# Nanobody substitutions at the interface with RsfS

The target is ribosomal silencing factor RsfS from Actinomycetes.

Target sequence: MAVSDTVLSAVHVAAKAAADKLSEDIVAIDVSSRLPFADAFLLASADTDRQVKAVVSAVEDELREAGFSVQRREGLEAATWVAVEADGLMVHVFQPEERHYYGLERLWKDCPRIDISADIQTAPAAVTA

Starting nanobody, numbered sequentially along the chain: QVQLVESGGGLVQTGGSLRLSCAASGRTSNIAAMGWFRQAPGKEREFVSSIFWGSAVSFYANSVKGRFTISRDNAKNTVYLQMNSLKAEDTAVYYCAAIVDLEGSFIAPEDYDYWGQGTQVTVSS

Co-folded model of the target and the binder:
């Protein structure tokens, strides 16, 4: 793994938070070898501006609770694409049309993925609640 | 075609501030992102910052985070780079660039379709 253990921990915290708010298509990307400004990206989709805001809020709250510093947040007013930066992690929450248009996954398709399968395994448990 | 014109460069002391501007003209409706690169003597052109036009989501090189702020003015088709807490290593020619075809990365110079002529920033110690 090229990312530090600290950044990796932030990825897992953010992925769990995004999954708990029922965001979709959650992908974590190790961009540390390609980008001069971040070590990891976490991408997620939510269908409406309200859901995007809820996902962003949950991610920020869980990152702060885990001891990470949220340094920057952009795009929240329109909430079609919101970016949150914390300690080498950038979390990107999109409505699906914006995710397709900007194509961040295509830009980094050759970068290693970070395994977040354990973090996003909440859907079967949510059915029992 | 898109034309880009930078302004705002100059000589400034360490710790000082400058604000660069880049005005876009021509077929600007197709611009997907705009950014700033810089090139010091003997070095390759390096990424400084970018902003996506529709979303205003921005990215910064680690060397400038917390000191530089990119912003845009839609009415003027202009991007700005507010440069604070300037250091000697910030000395370079700063280039504005634009992407109209969002198919490559936004951090490599070869991904940008249009370029300005550059503006010199010199930070004296």
């Amino acid at each position: 793994m090229a990312v530090s253990d600290t950044v990796l921990s932030a990825v897992h915290v953010a992925a769990k938070a995004a999954a708990d708010k029922l965001s979709e298509d959650i992908v974590a990307i190790d961009v540390s070898s390609r980008l001069p400004f971040a070590d990891a990206f976490l991408l997620a989709s939510a269908d409406t501006d309200r859901q995007v805001k809820a996902v962003v809020s949950a991610v920020e709250d869980e990152l702060r609770e885990a001891g990470f510093s949220v340094q920057r947040r952009e795009g929240l007013e329109a909430a079609t694409w919101v970016a949150v930066e914390a300690d080498g992690l950038m979390v990107h929450v999109f409505q699906p049309e914006e995710r397709h248009y900007y194509g961040l996954e295509r830009l980094w398709k050759d970068c290693p993925r970070i395994d977040i399968s354990a973090d996003i395994q909440t859907a079967p448990a949510a059915v029992t609640a | 075609q898109v034309q880009l014109v930078e302004s705002g460069g100059g000589l400034v002391q360490t710790g000082g501030s400058l604000r660069l501007s880049c005005a876009a003209s021509g077929r600007t409706s197709n611009i997907a992102a705009m950014g700033w690169f810089r090139q010091a003597p003997g070095k390759e052109r390096e990424f400084v910052s970018s902003i996506f036009w529709g979303s205003a989501v921005s990215f910064y090189a680690n060397s400038v985070k917390g000191r530089f702020t990119i912003s845009r003015d839609n009415a003027k088709n202009t991007v700005y780079l507010q440069m604070n807490s300037l250091k000697a290593e910030d000395t370079a020619v700063y280039y504005c660039a634009a992407i109209v075809d969002l198919e490559g990365s936004f951090i490599a110079p070869e991904d940008y379709d249009y370029w300005g002529q550059g503006t010199q920033v010199t930070v004296s110690s």

All structures here are computer models, and effects on binding are predicted from their interfaces rather than measured.

## The CDR3 and CDR2 loops

Round 1 changes the starting binder, which serves as the template, from F to A at position 106 in CDR3. The original ring rests against target F37, L107 and W108. The substitution is expected to leave the binder holding the target less tightly. A106 keeps no stable contact, and binder F59 loses target W81. A methyl group seems too small to cover this hydrophobic surface, and F106 is retained.

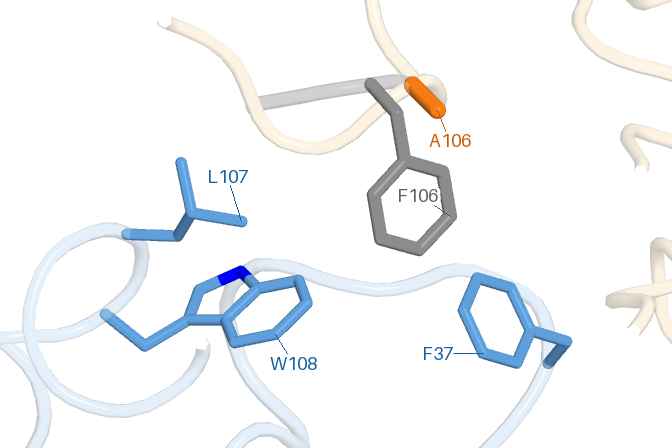
F to A at position 106 beside target F37, L107 and W108, with the old side chain gray, the new one orange and target residues blue. Dashes in these pictures mark polar contacts in a single prediction; the discussion ignores those that don't recur across predictions.

Round 2 substitutes A to G at position 56, a CDR2 residue that only grazes target E74. Against the template, predicted binding is about the same. G56 is equally peripheral, suggesting that the methyl group contributes little. The template stands.

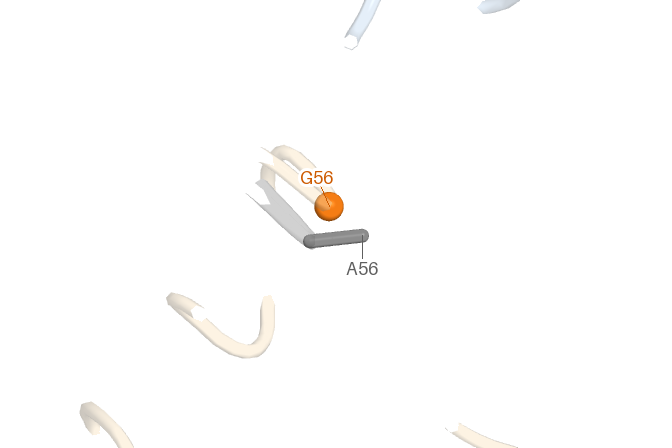
A to G at position 56, with no target residue near enough to draw.

Round 3 combines S to K at position 55 with S to G at position 58. In CDR2, S55 lies against target W81, while S58 hydrogen-bonds to target R72 and E74 through both backbone and side chain. The pair likely disfavors complex formation and is dropped. K55 adds contact with target Y102 and a salt bridge to E98, but G58 keeps only a backbone bond to E74. The lost hydrogen bonds may outweigh the gains, although neither substitution is isolated.

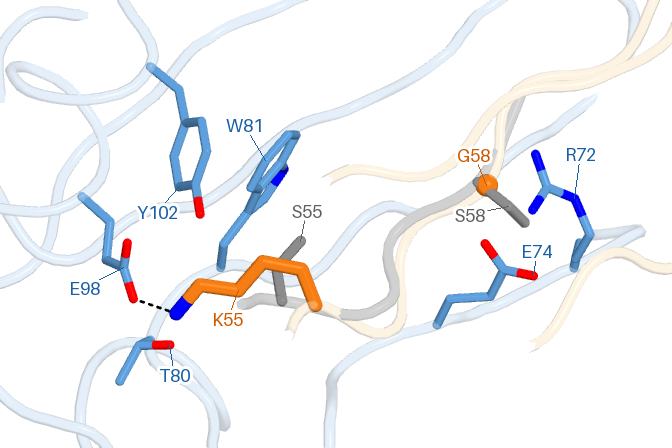
S to K at position 55 and S to G at position 58, with target R72, E74, W81, E98 and Y102.

## Around target W81, Y101 and Y102

Round 4 substitutes A to L at position 32 in CDR1, where alanine brushes target Y101. Relative to the template, the variant is predicted to bind about the same. L32 settles against Y101 and binder G104 gains a backbone hydrogen bond to target R106, but binder F106 loses target W108. These shifts may cancel, and A32 stays.

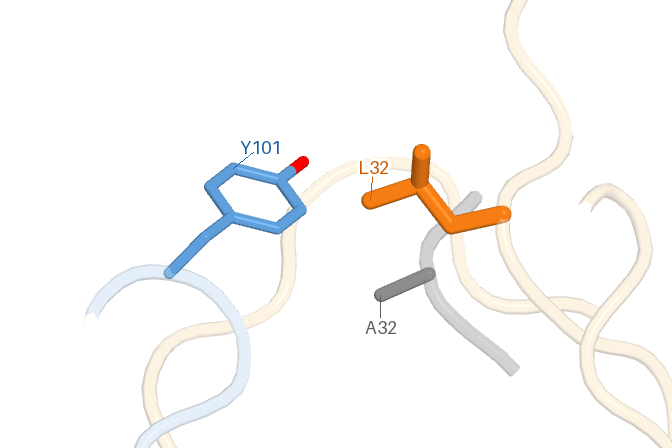
A to L at position 32, with target Y101.

Round 5 pairs V to L at position 57 with E to R at position 103. V57 in CDR2 sits on target W81 and A83, and E103 in CDR3 has marginal contact with target L107. The pair is expected to leave the binder holding the target far less tightly. The complex cannot be modelled reliably, so the altered shape and the charge reversal remain equally open as causes. Neither is kept.

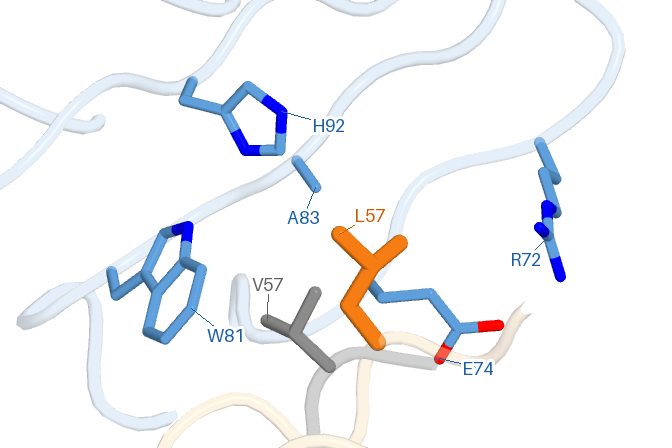
V to L at position 57, with target R72, E74, W81, A83 and H92.

Round 6 substitutes G to N at position 54, a CDR2 residue at the fringe of target Y102. Against the template, this is predicted to make a better binder. N54 also just skims Y102, so contacts do not explain the gain. The variant becomes the template.

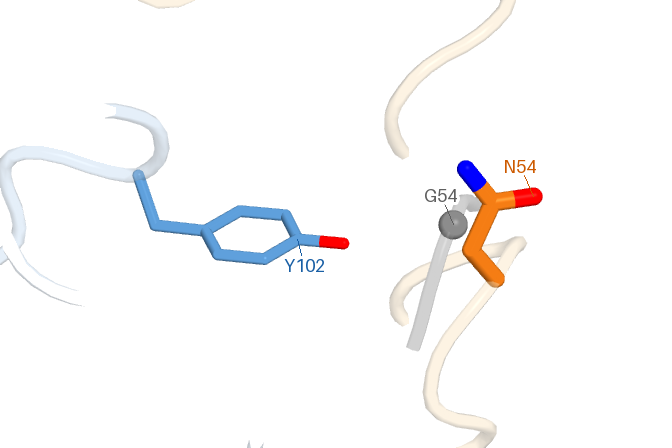
G to N at position 54, with target Y102.

Round 7 substitutes F to D at position 52, whose CDR2 ring meets target W81 and Y102. The substitution likely disfavors complex formation strongly, and no dependable binding mode emerges. A short, charged side chain would remove aromatic packing and be costly to bury between these rings. F52 remains.

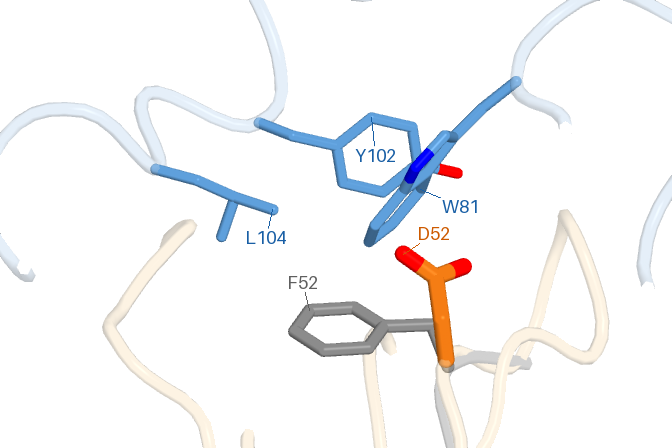
F to D at position 52, laid onto the earlier design's pose, with target W81, Y102 and L104.

## The target's strands and neighboring helices

Round 8 substitutes F to I at position 59. This CDR2 ring nestles among target F37, W81, M90 and H92. Relative to the template, the variant is predicted to bind far worse, and its placement is uncertain. Isoleucine is hydrophobic but smaller and branched, so the site appears to need the size or flat shape of the ring. The template is unchanged.

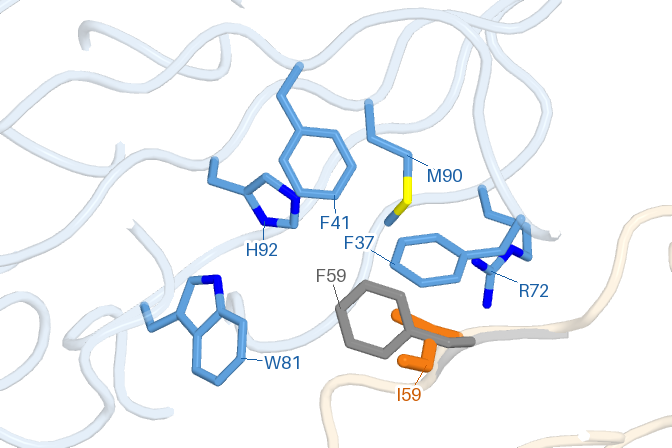
F to I at position 59, with target F37, F41, W81, M90 and H92.

Round 9 substitutes L to Q at position 102 in CDR3. In the template, L102 contacts target Y101 and Y102 and forms a backbone hydrogen bond to target R106. The substitution is expected to loosen the binder's hold. Q102 retains only the Y101 contact, which suggests that a polar amide suits the tyrosine rings less well than leucine does. L102 is kept.

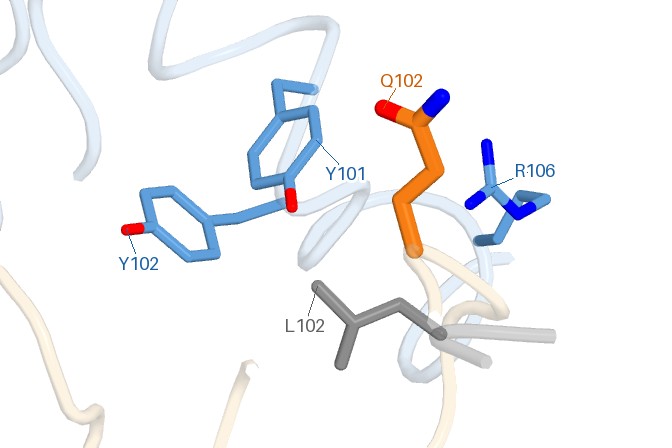
L to Q at position 102, with target Y101, Y102 and R106.

Round 10 substitutes F to V at position 59, again replacing the ring among target F37, W81, M90 and H92. Against the template, this is predicted to make a much poorer binder. Modelling yields no trustworthy arrangement. Valine presumably fills even less of the site than isoleucine, and F59 stays.

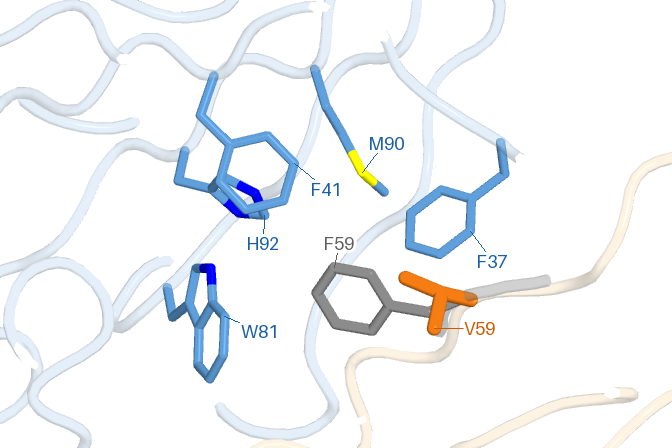
F to V at position 59, with target F37, F41, W81, M90 and H92.

Round 11 substitutes V to Q at position 57, where valine covers target W81 and A83. The substitution likely disfavors complex formation and is discarded. Q57 lies along target E74 and W81 and hydrogen-bonds to their backbones, but loses A83. Binder F47 also reaches target P36. The new hydrogen bonds, which must compete with water, apparently fail to compensate for the loss of compact nonpolar packing.

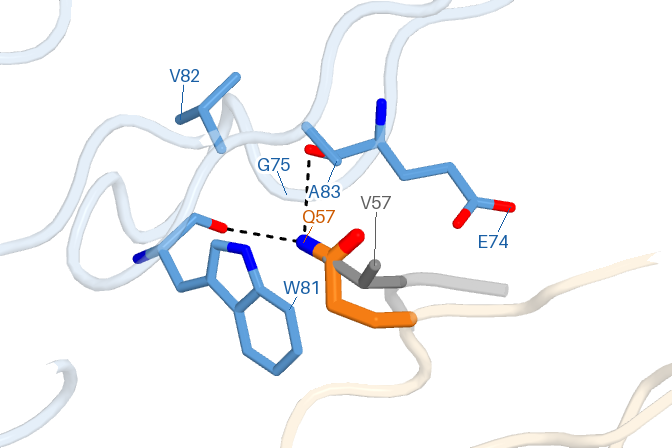
V to Q at position 57, with target E74, G75, W81 and A83.

## CDR3 and CDR2 around the target's R34 loop and W81

Round 12 substitutes S to H at position 105, a CDR3 residue that lightly touches target L107 in the template. Relative to that design, the variant is predicted to bind about the same. H105 makes fuller contact with L107, but extra bulk here seems to add little. It is not adopted.

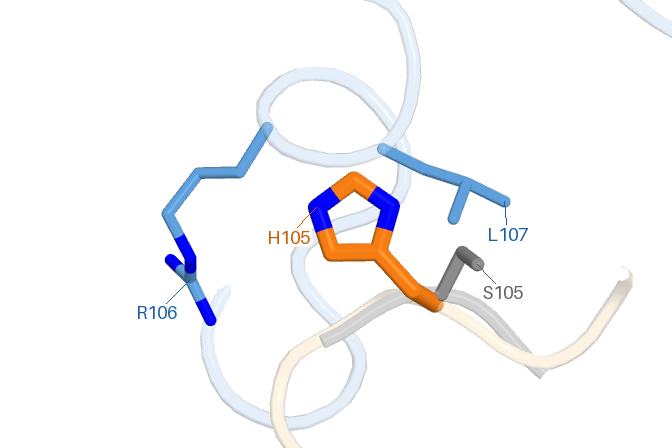
S to H at position 105, with target R106 and L107.

Round 13 combines V to I at position 57 with I to D at position 107. V57 rests on target W81 and A83, and I107 in CDR3 on target P36 and F37. The pair is expected to tighten binding, and both substitutions enter the template. I57 keeps valine's contacts and adds target E74, D107 lies against target L35 and P36, and binder F47 gains P36. Isoleucine may help by extending the surface while keeping valine's branching, and aspartate may suit the nearby positive target R34. Their contributions cannot be separated.

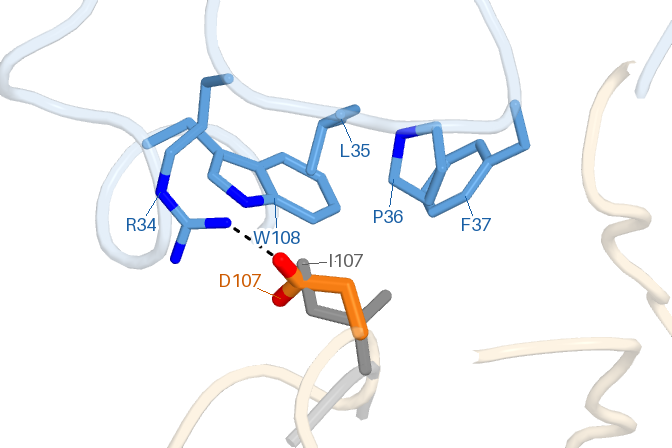
I to D at position 107, with target R34, L35, P36, F37 and W108.

Round 14 substitutes F to L at position 59, within the cluster of target F37, W81, M90 and H92. Against the template, this is predicted to make a much poorer binder, with no reliable docking geometry. Leucine thus fares like isoleucine and valine, suggesting that hydrophobicity alone cannot replace the ring. F59 is retained.

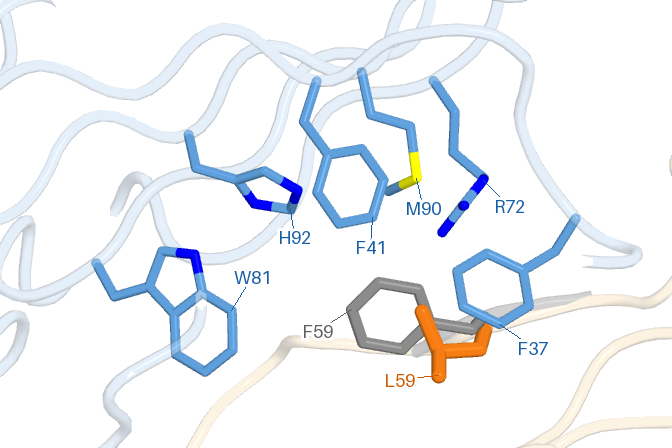
F to L at position 59, laid onto the earlier design's pose, with target F37, F41, W81, M90 and H92.

Round 15 substitutes S to T at position 55, next to target W81. The substitution likely disfavors complex formation. T55 keeps W81 and reaches target Y102, while binder D107 loses target L35. Added bulk may shift the binder slightly, a reading also compatible with the earlier lysine variant. S55 remains.

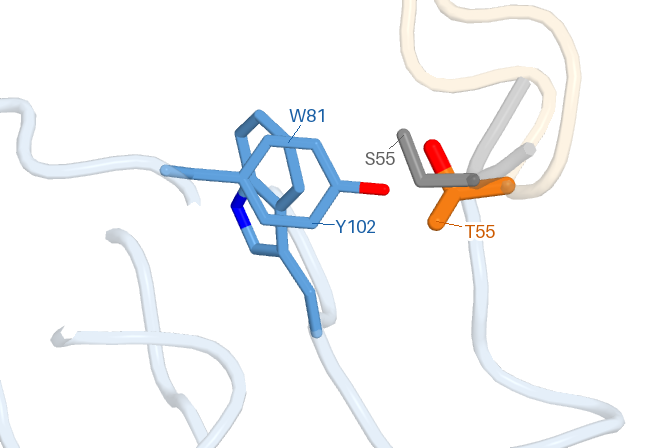
S to T at position 55, with target W81 and Y102.

Round 16 substitutes S to P at position 105, where serine now hydrogen-bonds to target W108. Relative to the template, the variant is predicted to bind better and replaces it. P105 only skirts target R34, L107 and W108, while binder N62 loses packing with target F37 and binder L102 with target Y101. Contacts do not account for the gain, though proline may stiffen CDR3 in a favorable shape.

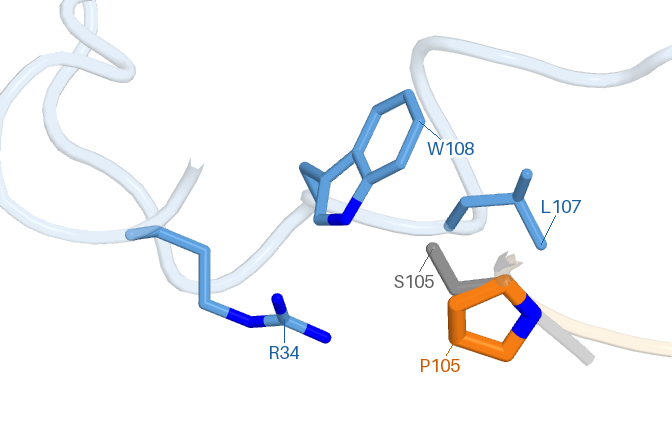
S to P at position 105, with target R34, L107 and W108.

Round 17 pairs G to P at position 104 with F to S at position 106. G104 grazes target L107, and F106 leans on target F37 and W108. The pair is expected to weaken binding greatly, so the template stands. P104 meets target L104 and L107, but S106 has no lasting contact, and binder D107 loses target L35, F37 and its salt bridge to R34. Removing the ring is a plausible cause, given round 1, but proline may also distort the loop.

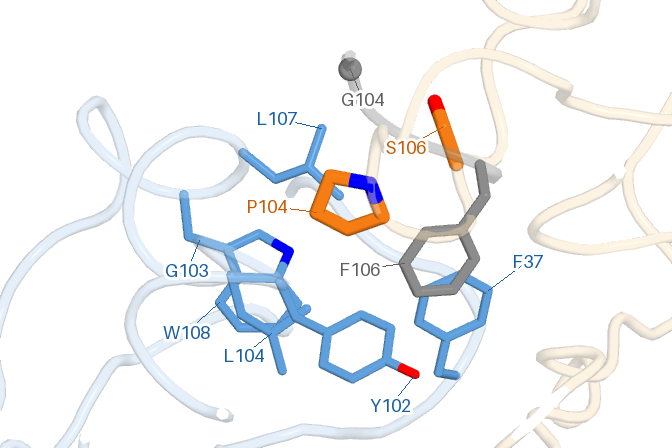
G to P at position 104 and F to S at position 106, with target F37, L104, L107 and W108.

Round 18 substitutes D to G at position 107. In the template, D107 forms a salt bridge with target R34 and lies along L35, P36 and F37. Against that design, this is predicted to make a much poorer binder. G107 merely brushes P36 and F37, although binder F106 gains target L107. Losing both charge pairing and packing probably explains the drop, and D107 stays.

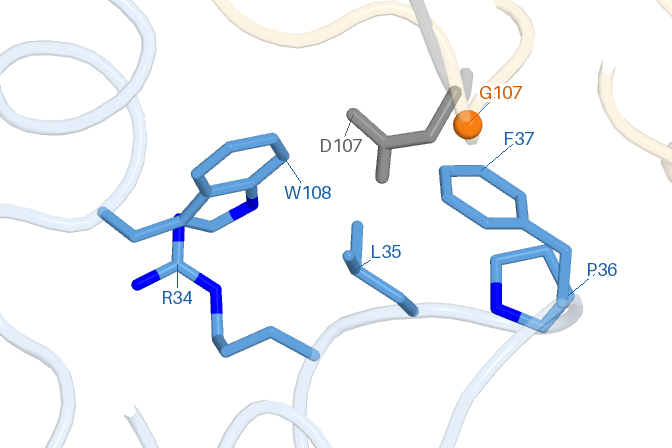
D to G at position 107, with target R34, L35, P36, F37 and W108.

## The complete interface

The best design comes from round 16 and carries N54, I57, P105 and D107. Its interface is modelled with confidence, and it is predicted to bind far better than the starting nanobody.

Final sequence: QVQLVESGGGLVQTGGSLRLSCAASGRTSNIAAMGWFRQAPGKEREFVSSIFWNSAISFYANSVKGRFTISRDNAKNTVYLQMNSLKAEDTAVYYCAAIVDLEGPFDAPEDYDYWGQGTQVTVSS

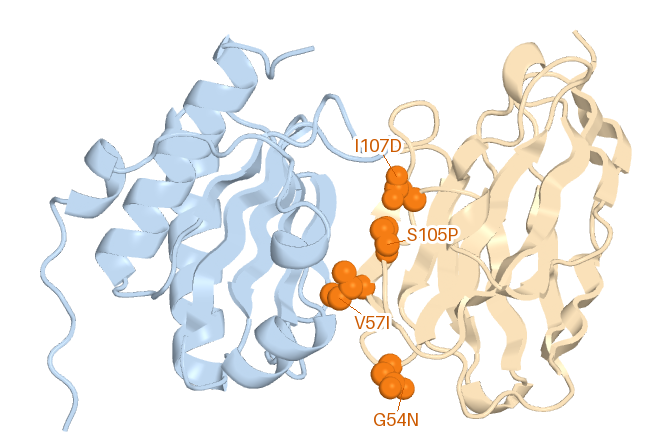
The final complex, with the target pale blue, the binder pale orange and side chains that differ from the start as orange spheres.

The predictions favor aromatic binder residues on this target's hydrophobic surface: F59 among target F37, W81, M90 and H92, F52 against W81 and Y102, and F106 against F37 and W108. Around them, they favor nonpolar residues at binder positions 57 and 102, a small serine at 55, and aspartate at 107 facing target R34. N54 and P105 also help, for less evident reasons.

Polar contacts complete the modelled interface. Binder S58 hydrogen-bonds to target R72 and E74, binder N62 to the backbone of target P36, and binder K65 pairs with target E85, although none is varied alone.

The predictions argue against aliphatic replacements at binder position 59, aspartate at 52, small residues at 106, glutamine at 57 or 102, and glycine at 107. Extra contacts, as seen at positions 32, 55 and 105, do not by themselves improve predicted binding.